The target is a YafQ family toxin from a type II toxin-antitoxin system of Levilactobacillus: MTKIKIRQTRTFKRELKTLGKQHYPVSLIADCIQAIVTKDNAKKARIHDHALQGQWQGFREFHPARLQKHHGHYDGWIVIYQIDQSILTLTLVTTGSHDVLRIKKKSSF

The starting binder is a nanobody of 114 residues: QVQLVESGGGLVQAEGSLRLSCLVSGDIDGLIGVGWYRQAPGKQREFVARIYDDDSIDYADSVRGRFTISKDNSKKTLYLQMGSLQPEDTAVYYCRLRAPGNYWGQGTQVTVSS

Structure prediction before any mutation:
């Protein structure tokens, strides 16, 4: 019965919709999340799932396109997420190019 | 420049109630949620409750049904209404804003006497 809850922020939902309209293979995100939550170390290594540093400390990043055999066109596409193990929740935070790490995204309280 | 200031802690008898407040100041980037954690003496800090950016709410099992988290956006204030308090709820309670930068308040002491 231990099951990780998957959440998406409002920002992530918006960005994902935009990437889908641009014909990114957005369905790969679900496969990547499955690999992360089942602790499939081979797939986690393939997508370069790793911890971030600096102001993003406590967050993680992966490259969804690397799950495919030929991924060069979308190799700059990343997903940023966070796991809160105290409540078994994985939150998909933002997605796009690495510019998402530098661009401020204002949030209302 | 984000600051979190907790208030409302104190001494209360078992079965009593207490309301904690957390005033949030500054501009928030990349908000995931706002919530409460607590740390009892000699124990690890543990999750209590959170309101997410989409207004959904999570509670720790140990407080579900007794504690209520809420917020007032116009006052930029997060609340924790604690009812049916027990000595085991004694802890420093921390407000936390989950976002890049990972902000914590200073904590407010809650002590529940038997």
């Amino acid at each position: 019965m231990t099951k990780i809850k998957i959440r998406q922020t409002r920002t992530f939902k918006r960005e994902l919709k935009t990437l889908g309209k641009q014909h990114y293979p957005v369905s790969l995100i679900a496969d990547c999340i499955q690999a992360i939550v089942t602790k499939d170390n081979a797939k986690k290594a393939r997508i370069h799932d790793h911890a971030l540093q600096g102001q993003w400390q406590g967050f993680r990043e992966f490259h969804p396109a690397r799950l495919q055999k030929h991924h060069g066109h979308y190799d700059g596409w990343i997903v940023i997420y966070q796991i809160d193990q105290s409540i078994l929740t994985l939150t998909l935070v933002t997605t796009g190019s690495h510019d998402v790490l530098r661009i401020k995204k204002k949030s209302s309280f | 420049q984000v600051q979190l200031v907790e208030s409302g802690g104190g001494l209360v008898q078992a079965e009593g109630s207490l309301r904690l407040s957390c005033l949030v100041s500054g501009d928030i980037d990349g908000l995931i949620g706002v919530g409460w954690y607590r740390q009892a003496p000699g124990k690890q800090r543990e999750f209590v409750a959170r309101i997410y950016d989409d207004d959904s709410i999570d509670y720790a099992d140990s407080v579900r049904g007794r504690f209520t988290i809420s917020k007032d956006n116009s006052k930029k204030t997060l609340y924790l209404q604690m009812g049916s308090l027990q000595p085991e709820d004694t802890a420093v309670y921390y407000c936390r804003l989950r976002a890049p930068g990972n902000y914590w308040g200073q904590g407010t002491q809650v002590t529940v006497s038997s």

Both chains are numbered sequentially, with no antibody numbering scheme. Nothing here is measured at the bench: the structures and the outcomes are all computed predictions.

The site spans a strand surface of the target that includes R7, F59, Q82, D84, T91 and V93, along with helical R10, neighboring loops and the tail from I103 to F109. The binder's CDR1 runs along that tail, and its framework cradles target F109. CDR2 faces target R7 and R10, while CDR3 reaches target Q55, W56, Q82 and D84.

## Variant 1: S56W

Binder S56, in CDR2, only grazes target R7. With tryptophan there, the variant ranks lower than the starting design. It cannot be placed on the target reliably, so the idea that the indole is too bulky remains a guess.

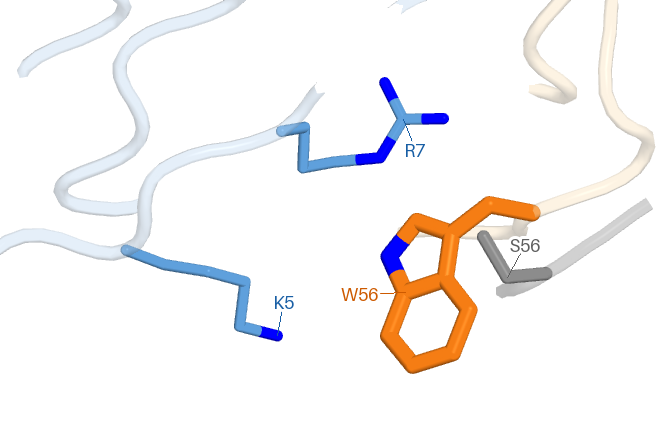
S56W beside target K5 and R7, with the old side chain gray, the new one orange and target residues blue. The close-ups each come from a single predicted structure, whose polar contacts are dashed; only those that persist from model to model count as bonds in the text.

## Variant 2: G101T

In CDR3, G101 makes a main-chain hydrogen bond with the backbone of target Q55. Threonine is predicted to be deleterious. That bond gives way to a glancing contact, and binder R98 leaves target Q82 and D84 to lie against F59. The loop may need a backbone shape that glycine adopts more easily than a branched residue.

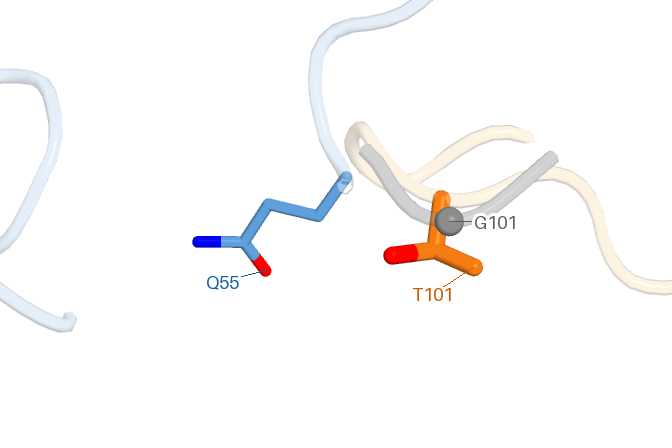
G101T with target Q55.

## Variant 3: G101Q

Glutamine now replaces the same glycine, the backbone partner of target Q55. This variant comes out behind in the prediction. Again the backbone bond disappears and binder R98 loses its hold on target Q82 and D84. Glutamine does not branch near the backbone, so the trouble may lie in having a side chain at all.

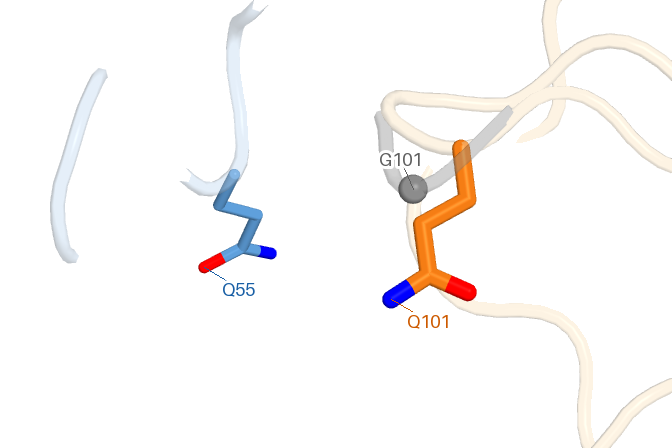
G101Q next to target Q55.

## Variant 4: D53Y

D53 in CDR2 forms a salt bridge with target R7, rests against T9 and hydrogen-bonds to the backbone of R10. Tyrosine is computed to be strongly unfavorable. No dependable arrangement of the complex emerges, but a large neutral ring is presumably a poor substitute for a compact carboxylate that serves several partners.

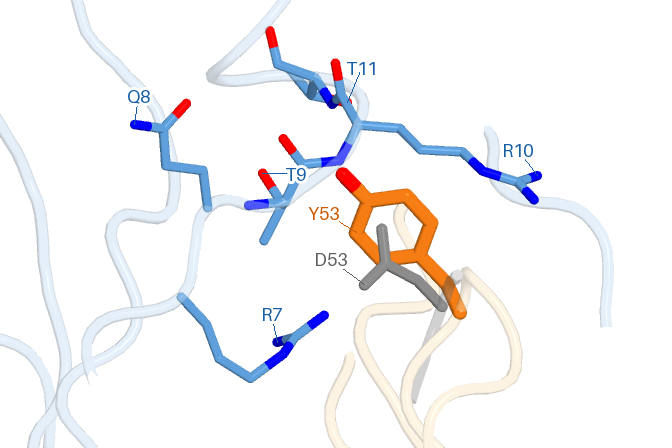
D53Y laid onto the earlier design's pose, with target R7, Q8, T9, R10 and T11.

## Variant 5: D53Q

Glutamine offers a neutral amide in place of the aspartate that engages target R7, T9 and R10. The variant ranks far lower, and its placement is uncertain. Hydrogen-bonding ability alone seems insufficient; the position probably needs the charge, the short reach or both.

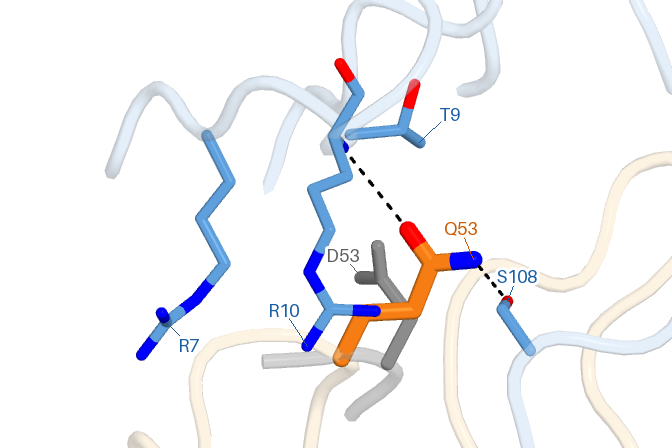
D53Q with target R7, T9, R10 and S108.

## Variant 6: G101L

Leucine puts a hydrophobic side chain on the CDR3 glycine that bonds to target Q55. It comes out far behind in the prediction. There is no trustworthy pose to inspect, though the result fits a loop that depends on glycine's flexibility or small size.

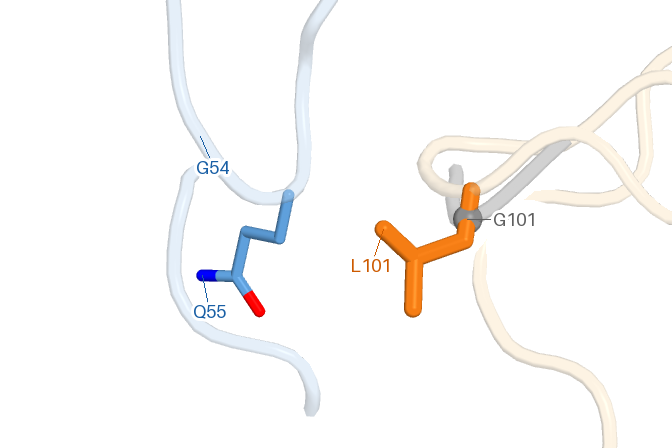
G101L near target G54 and Q55.

## Variant 7: D53H

Histidine takes the place of binder D53, the salt-bridge partner of target R7. The substitution is predicted to be highly deleterious, and the complex is too uncertain to read contacts from. Like tyrosine and glutamine, histidine is larger than aspartate and lacks its negative charge, which may explain their shared outcome.

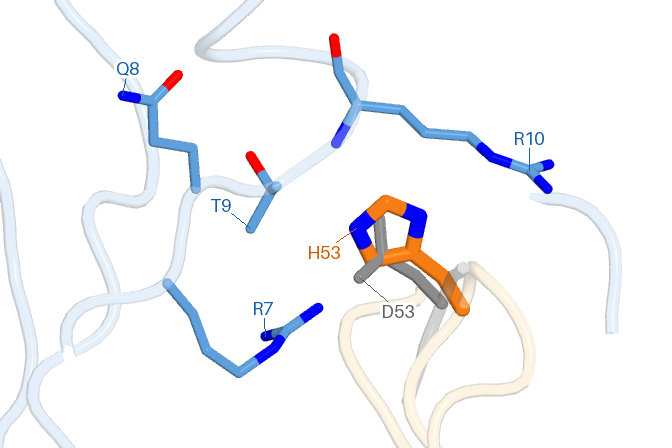
D53H superposed on the earlier design's pose, with target R7, Q8, T9 and R10.

## Variant 8: D29E, V34Y, Y52S and D54E

In CDR1, D29E and V34Y alter residues lying against target K104 and F109, respectively. In CDR2, Y52S removes a ring that rests on target R7, and D54E lengthens an acid paired with that arginine. Together they are computed to be very unfavorable. With no reliable structure and four simultaneous changes, the cause cannot be assigned.

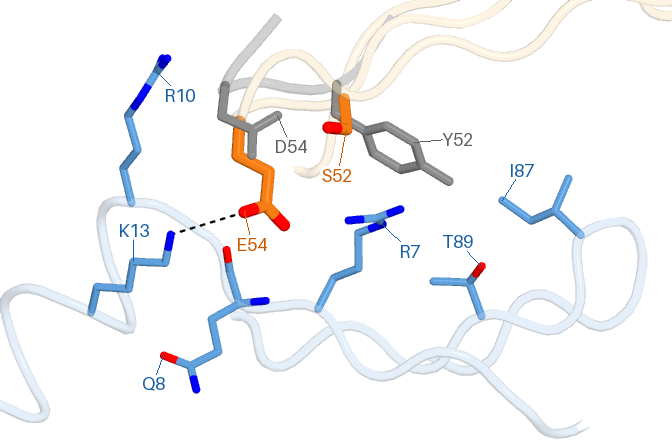
D54E and Y52S with target R7, Q8, R10, K13, I87 and T89.

## Variant 9: A99I

A99 in CDR3 just brushes target F59. Isoleucine ranks lower, leaving the starting design as the running best. The larger side chain gains no real packing on that ring. Elsewhere, small gains in CDR2 accompany the loss of some CDR1 contacts with the target's tail and of the bridge from binder D53 to target R7. The extra bulk may shift how the whole binder sits.

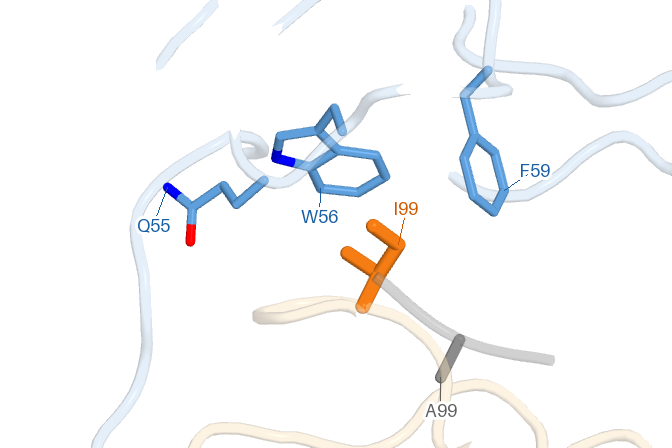
A99I with target Q55, W56 and F59.

## Variant 10: D29R

This substitution reverses the charge of D29 in CDR1, which lies against target K104. Arginine comes out ahead in the prediction, and the variant becomes the running best. R29 lies along target I103 and K106 and hydrogen-bonds to the backbone of K104, although binder G30 loses its backbone bond to target K105. An acid might look like the natural partner for a lysine-rich tail, but reach and hydrogen-bond donation appear to count for more here.

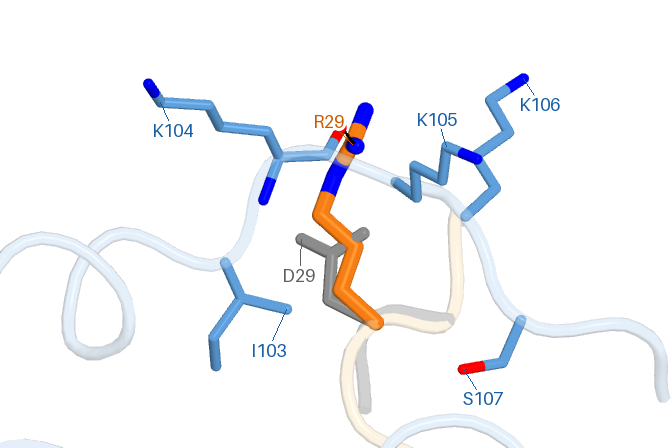
D29R with target I103, K104, K105, K106 and S107.

## Variant 11: G101L

Leucine is tried on the design carrying R29, where G101 still pairs with the backbone of target Q55. The variant ranks far below the running best and has no convincing pose. The change in CDR1 evidently does not relieve CDR3's preference for glycine.

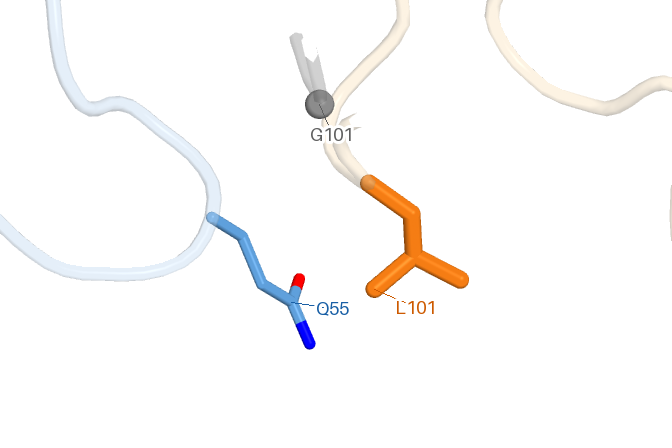
G101L alongside target Q55.

## Variant 12: D53Q

In the running best, D53 bridges to target R7, touches T9 and hydrogen-bonds with R10. Glutamine is predicted to be severely deleterious here too. Q53 instead bonds to the backbone of target S108, while binder D54 and D55 lose their salt bridges to target R7 and R10, respectively. Binder D58 picks up target R7, suggesting that CDR2 slips out of register without D53.

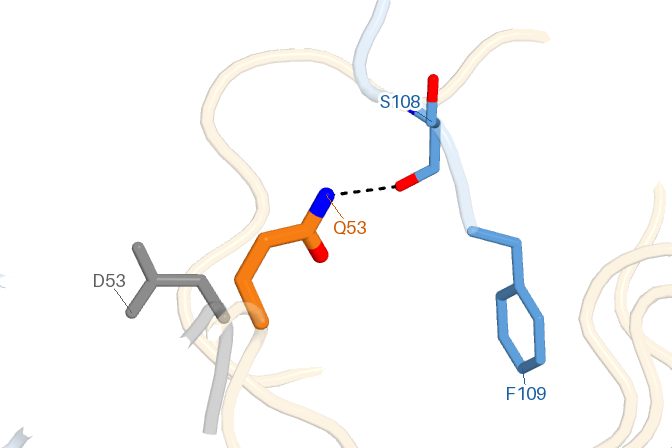
D53Q with target S108 and F109, the old binder laid onto the new pose.

## Variant 13: I32V

I32 in CDR1 sits on target F59 and V93 in the running best, and valine trims it by one carbon. The substitution is computed to be favorable and is carried forward with R29. V32 keeps both contacts and adds target T91, while binder P100 meets target F59 and binder D58 meets target I87. The smaller hydrophobic side chain plausibly lets the surfaces settle closer together.

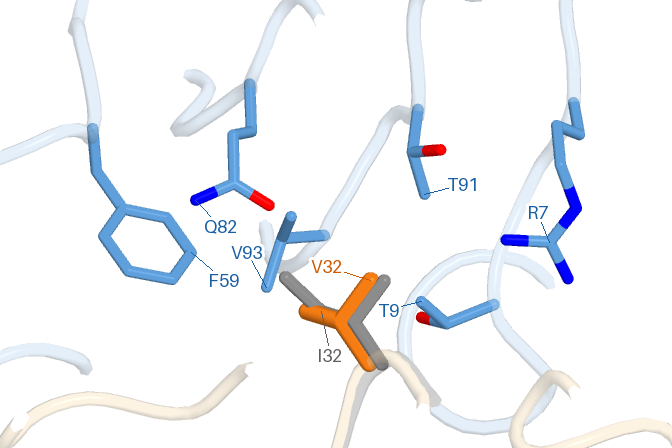
I32V among target R7, T9, F59, Q82, T91 and V93.

## Variant 14: Y52A, S56K, D58T and R98N

In CDR2, Y52A removes the ring on target R7, S56K changes a residue that skims that arginine, and D58T replaces an acid that bridges to target K5 and touches I87. In CDR3, R98N shortens the partner of target Q82 and D84. The combination ranks far higher and becomes the running best.

N98 keeps the hydrogen bond to target Q82, A52 scarcely reaches target R7, and binder K56 and T58 make no lasting contact. Framework Y37 now touches and hydrogen-bonds to target S86. Binder R50, however, loses its bridge to target D84 and sits near the like charge of target R7. These contacts do not readily explain so large a gain. Shedding two bulky side chains may improve the fit, but no single substitution can be credited.

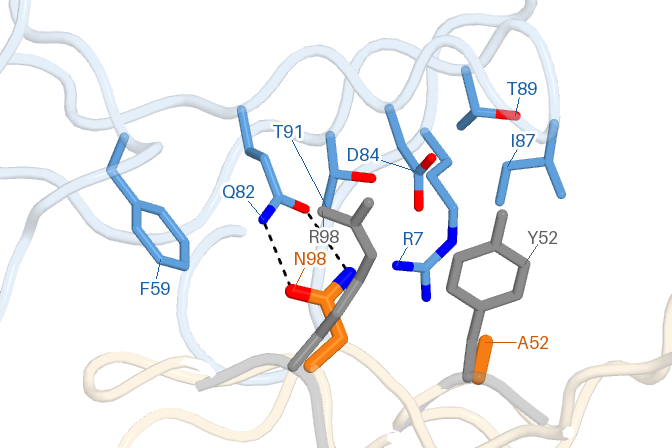
R98N and Y52A with target R7, F59, Q82, D84, I87, T89 and T91.

## Variant 15: D27G, G30I, D54E and R96H

In CDR1, D27G removes an acid paired with target K106, and G30I enlarges a residue whose backbone bonds to target S107. D54E extends a CDR2 partner of target R7 and R10, and R96H replaces the CDR3 arginine now bridging to target D84. This set comes out far behind in the prediction.

The salt bridges from binder positions 27, 54 and 96 all vanish. I30 lies against target W56 and T94, and binder R29 loses its contacts with target K104 and K106. Lost charge pairs and a disturbed tail are both plausible causes, and they cannot be separated.

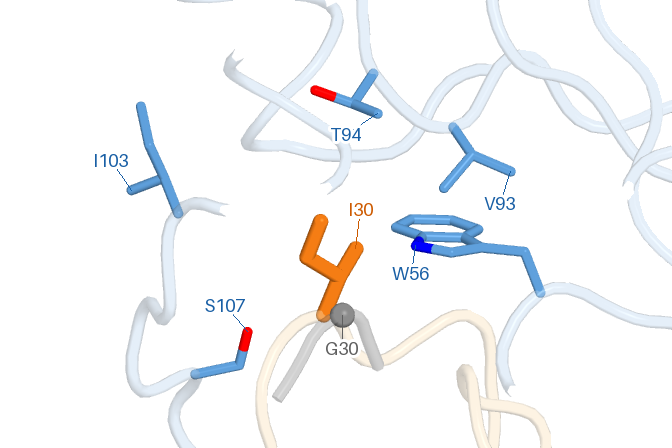
G30I with target W56, V93, T94, I103 and S107.

## Variant 16: K56S

Binder K56, which has no stable partner on the target, returns to serine. The reversion is predicted to be neutral, and the running best keeps its lysine. S56 lightly touches target R7; binder V32 and T58 gain contacts with target R7 and I87, respectively, while binder Y37 loses target S86. This suggests that neither the lysine nor the Y37 contact is essential to the gain in variant 14.

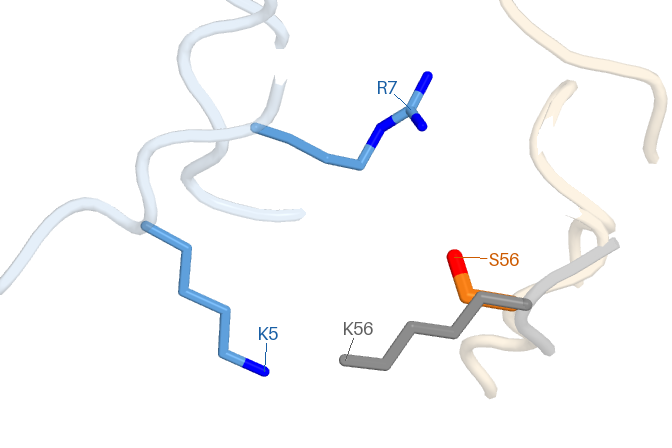
K56S beside target K5 and R7.

## The final design and what the target wants

The overall best is variant 14, carrying D29R, I32V, Y52A, S56K, D58T and R98N: QVQLVESGGGLVQAEGSLRLSCLVSGDIRGLVGVGWYRQAPGKQREFVARIADDDKITYADSVRGRFTISKDNSKKTLYLQMGSLQPEDTAVYYCRLNAPGNYWGQGTQVTVSS

It ranks far higher than the starting design, and its interface is predicted with confidence.

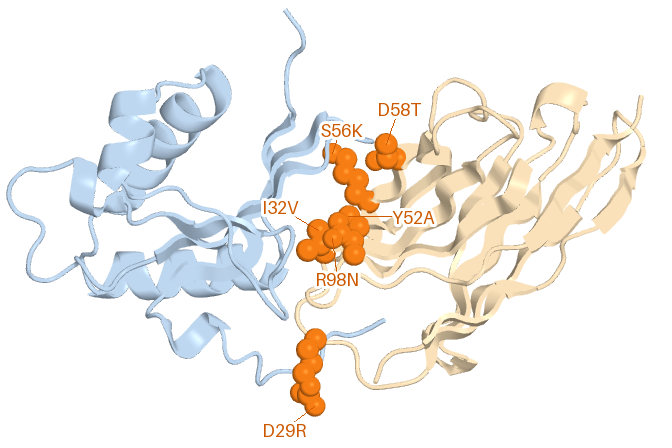
The whole final complex, with the target pale blue, the binder pale orange and side chains that differ from the start as orange spheres.

The predictions favor an acidic CDR2 facing target R7 and R10, with aspartates at binder positions 53, 54 and 55. The evidence is clearest for D53, where tyrosine, glutamine and histidine all rank far lower. Glutamate at 54 appears only in unfavorable combinations, so its own effect is unresolved.

In CDR1, they favor arginine at 29 to reach along the target's tail, and a compact valine at 32 on target F59, T91 and V93. The modelled interface also pairs binder D27 with target K106, bonds the CDR1 backbone to target S107, and surrounds target F109 with binder V24, I28, K71 and N73.

In CDR3, the favored design keeps glycine at 101 against target Q55 and proline at 100 against target W56 and F59, with binder R96 and N98 meeting target D84 and Q82. Changes to smaller or neutral residues at binder positions 52, 58 and 98 are supported only as a group, and position 56 accepts serine or lysine. What the predictions discourage is replacing D53, giving position 101 a side chain, or adding bulk such as isoleucine at 99 or tryptophan at 56.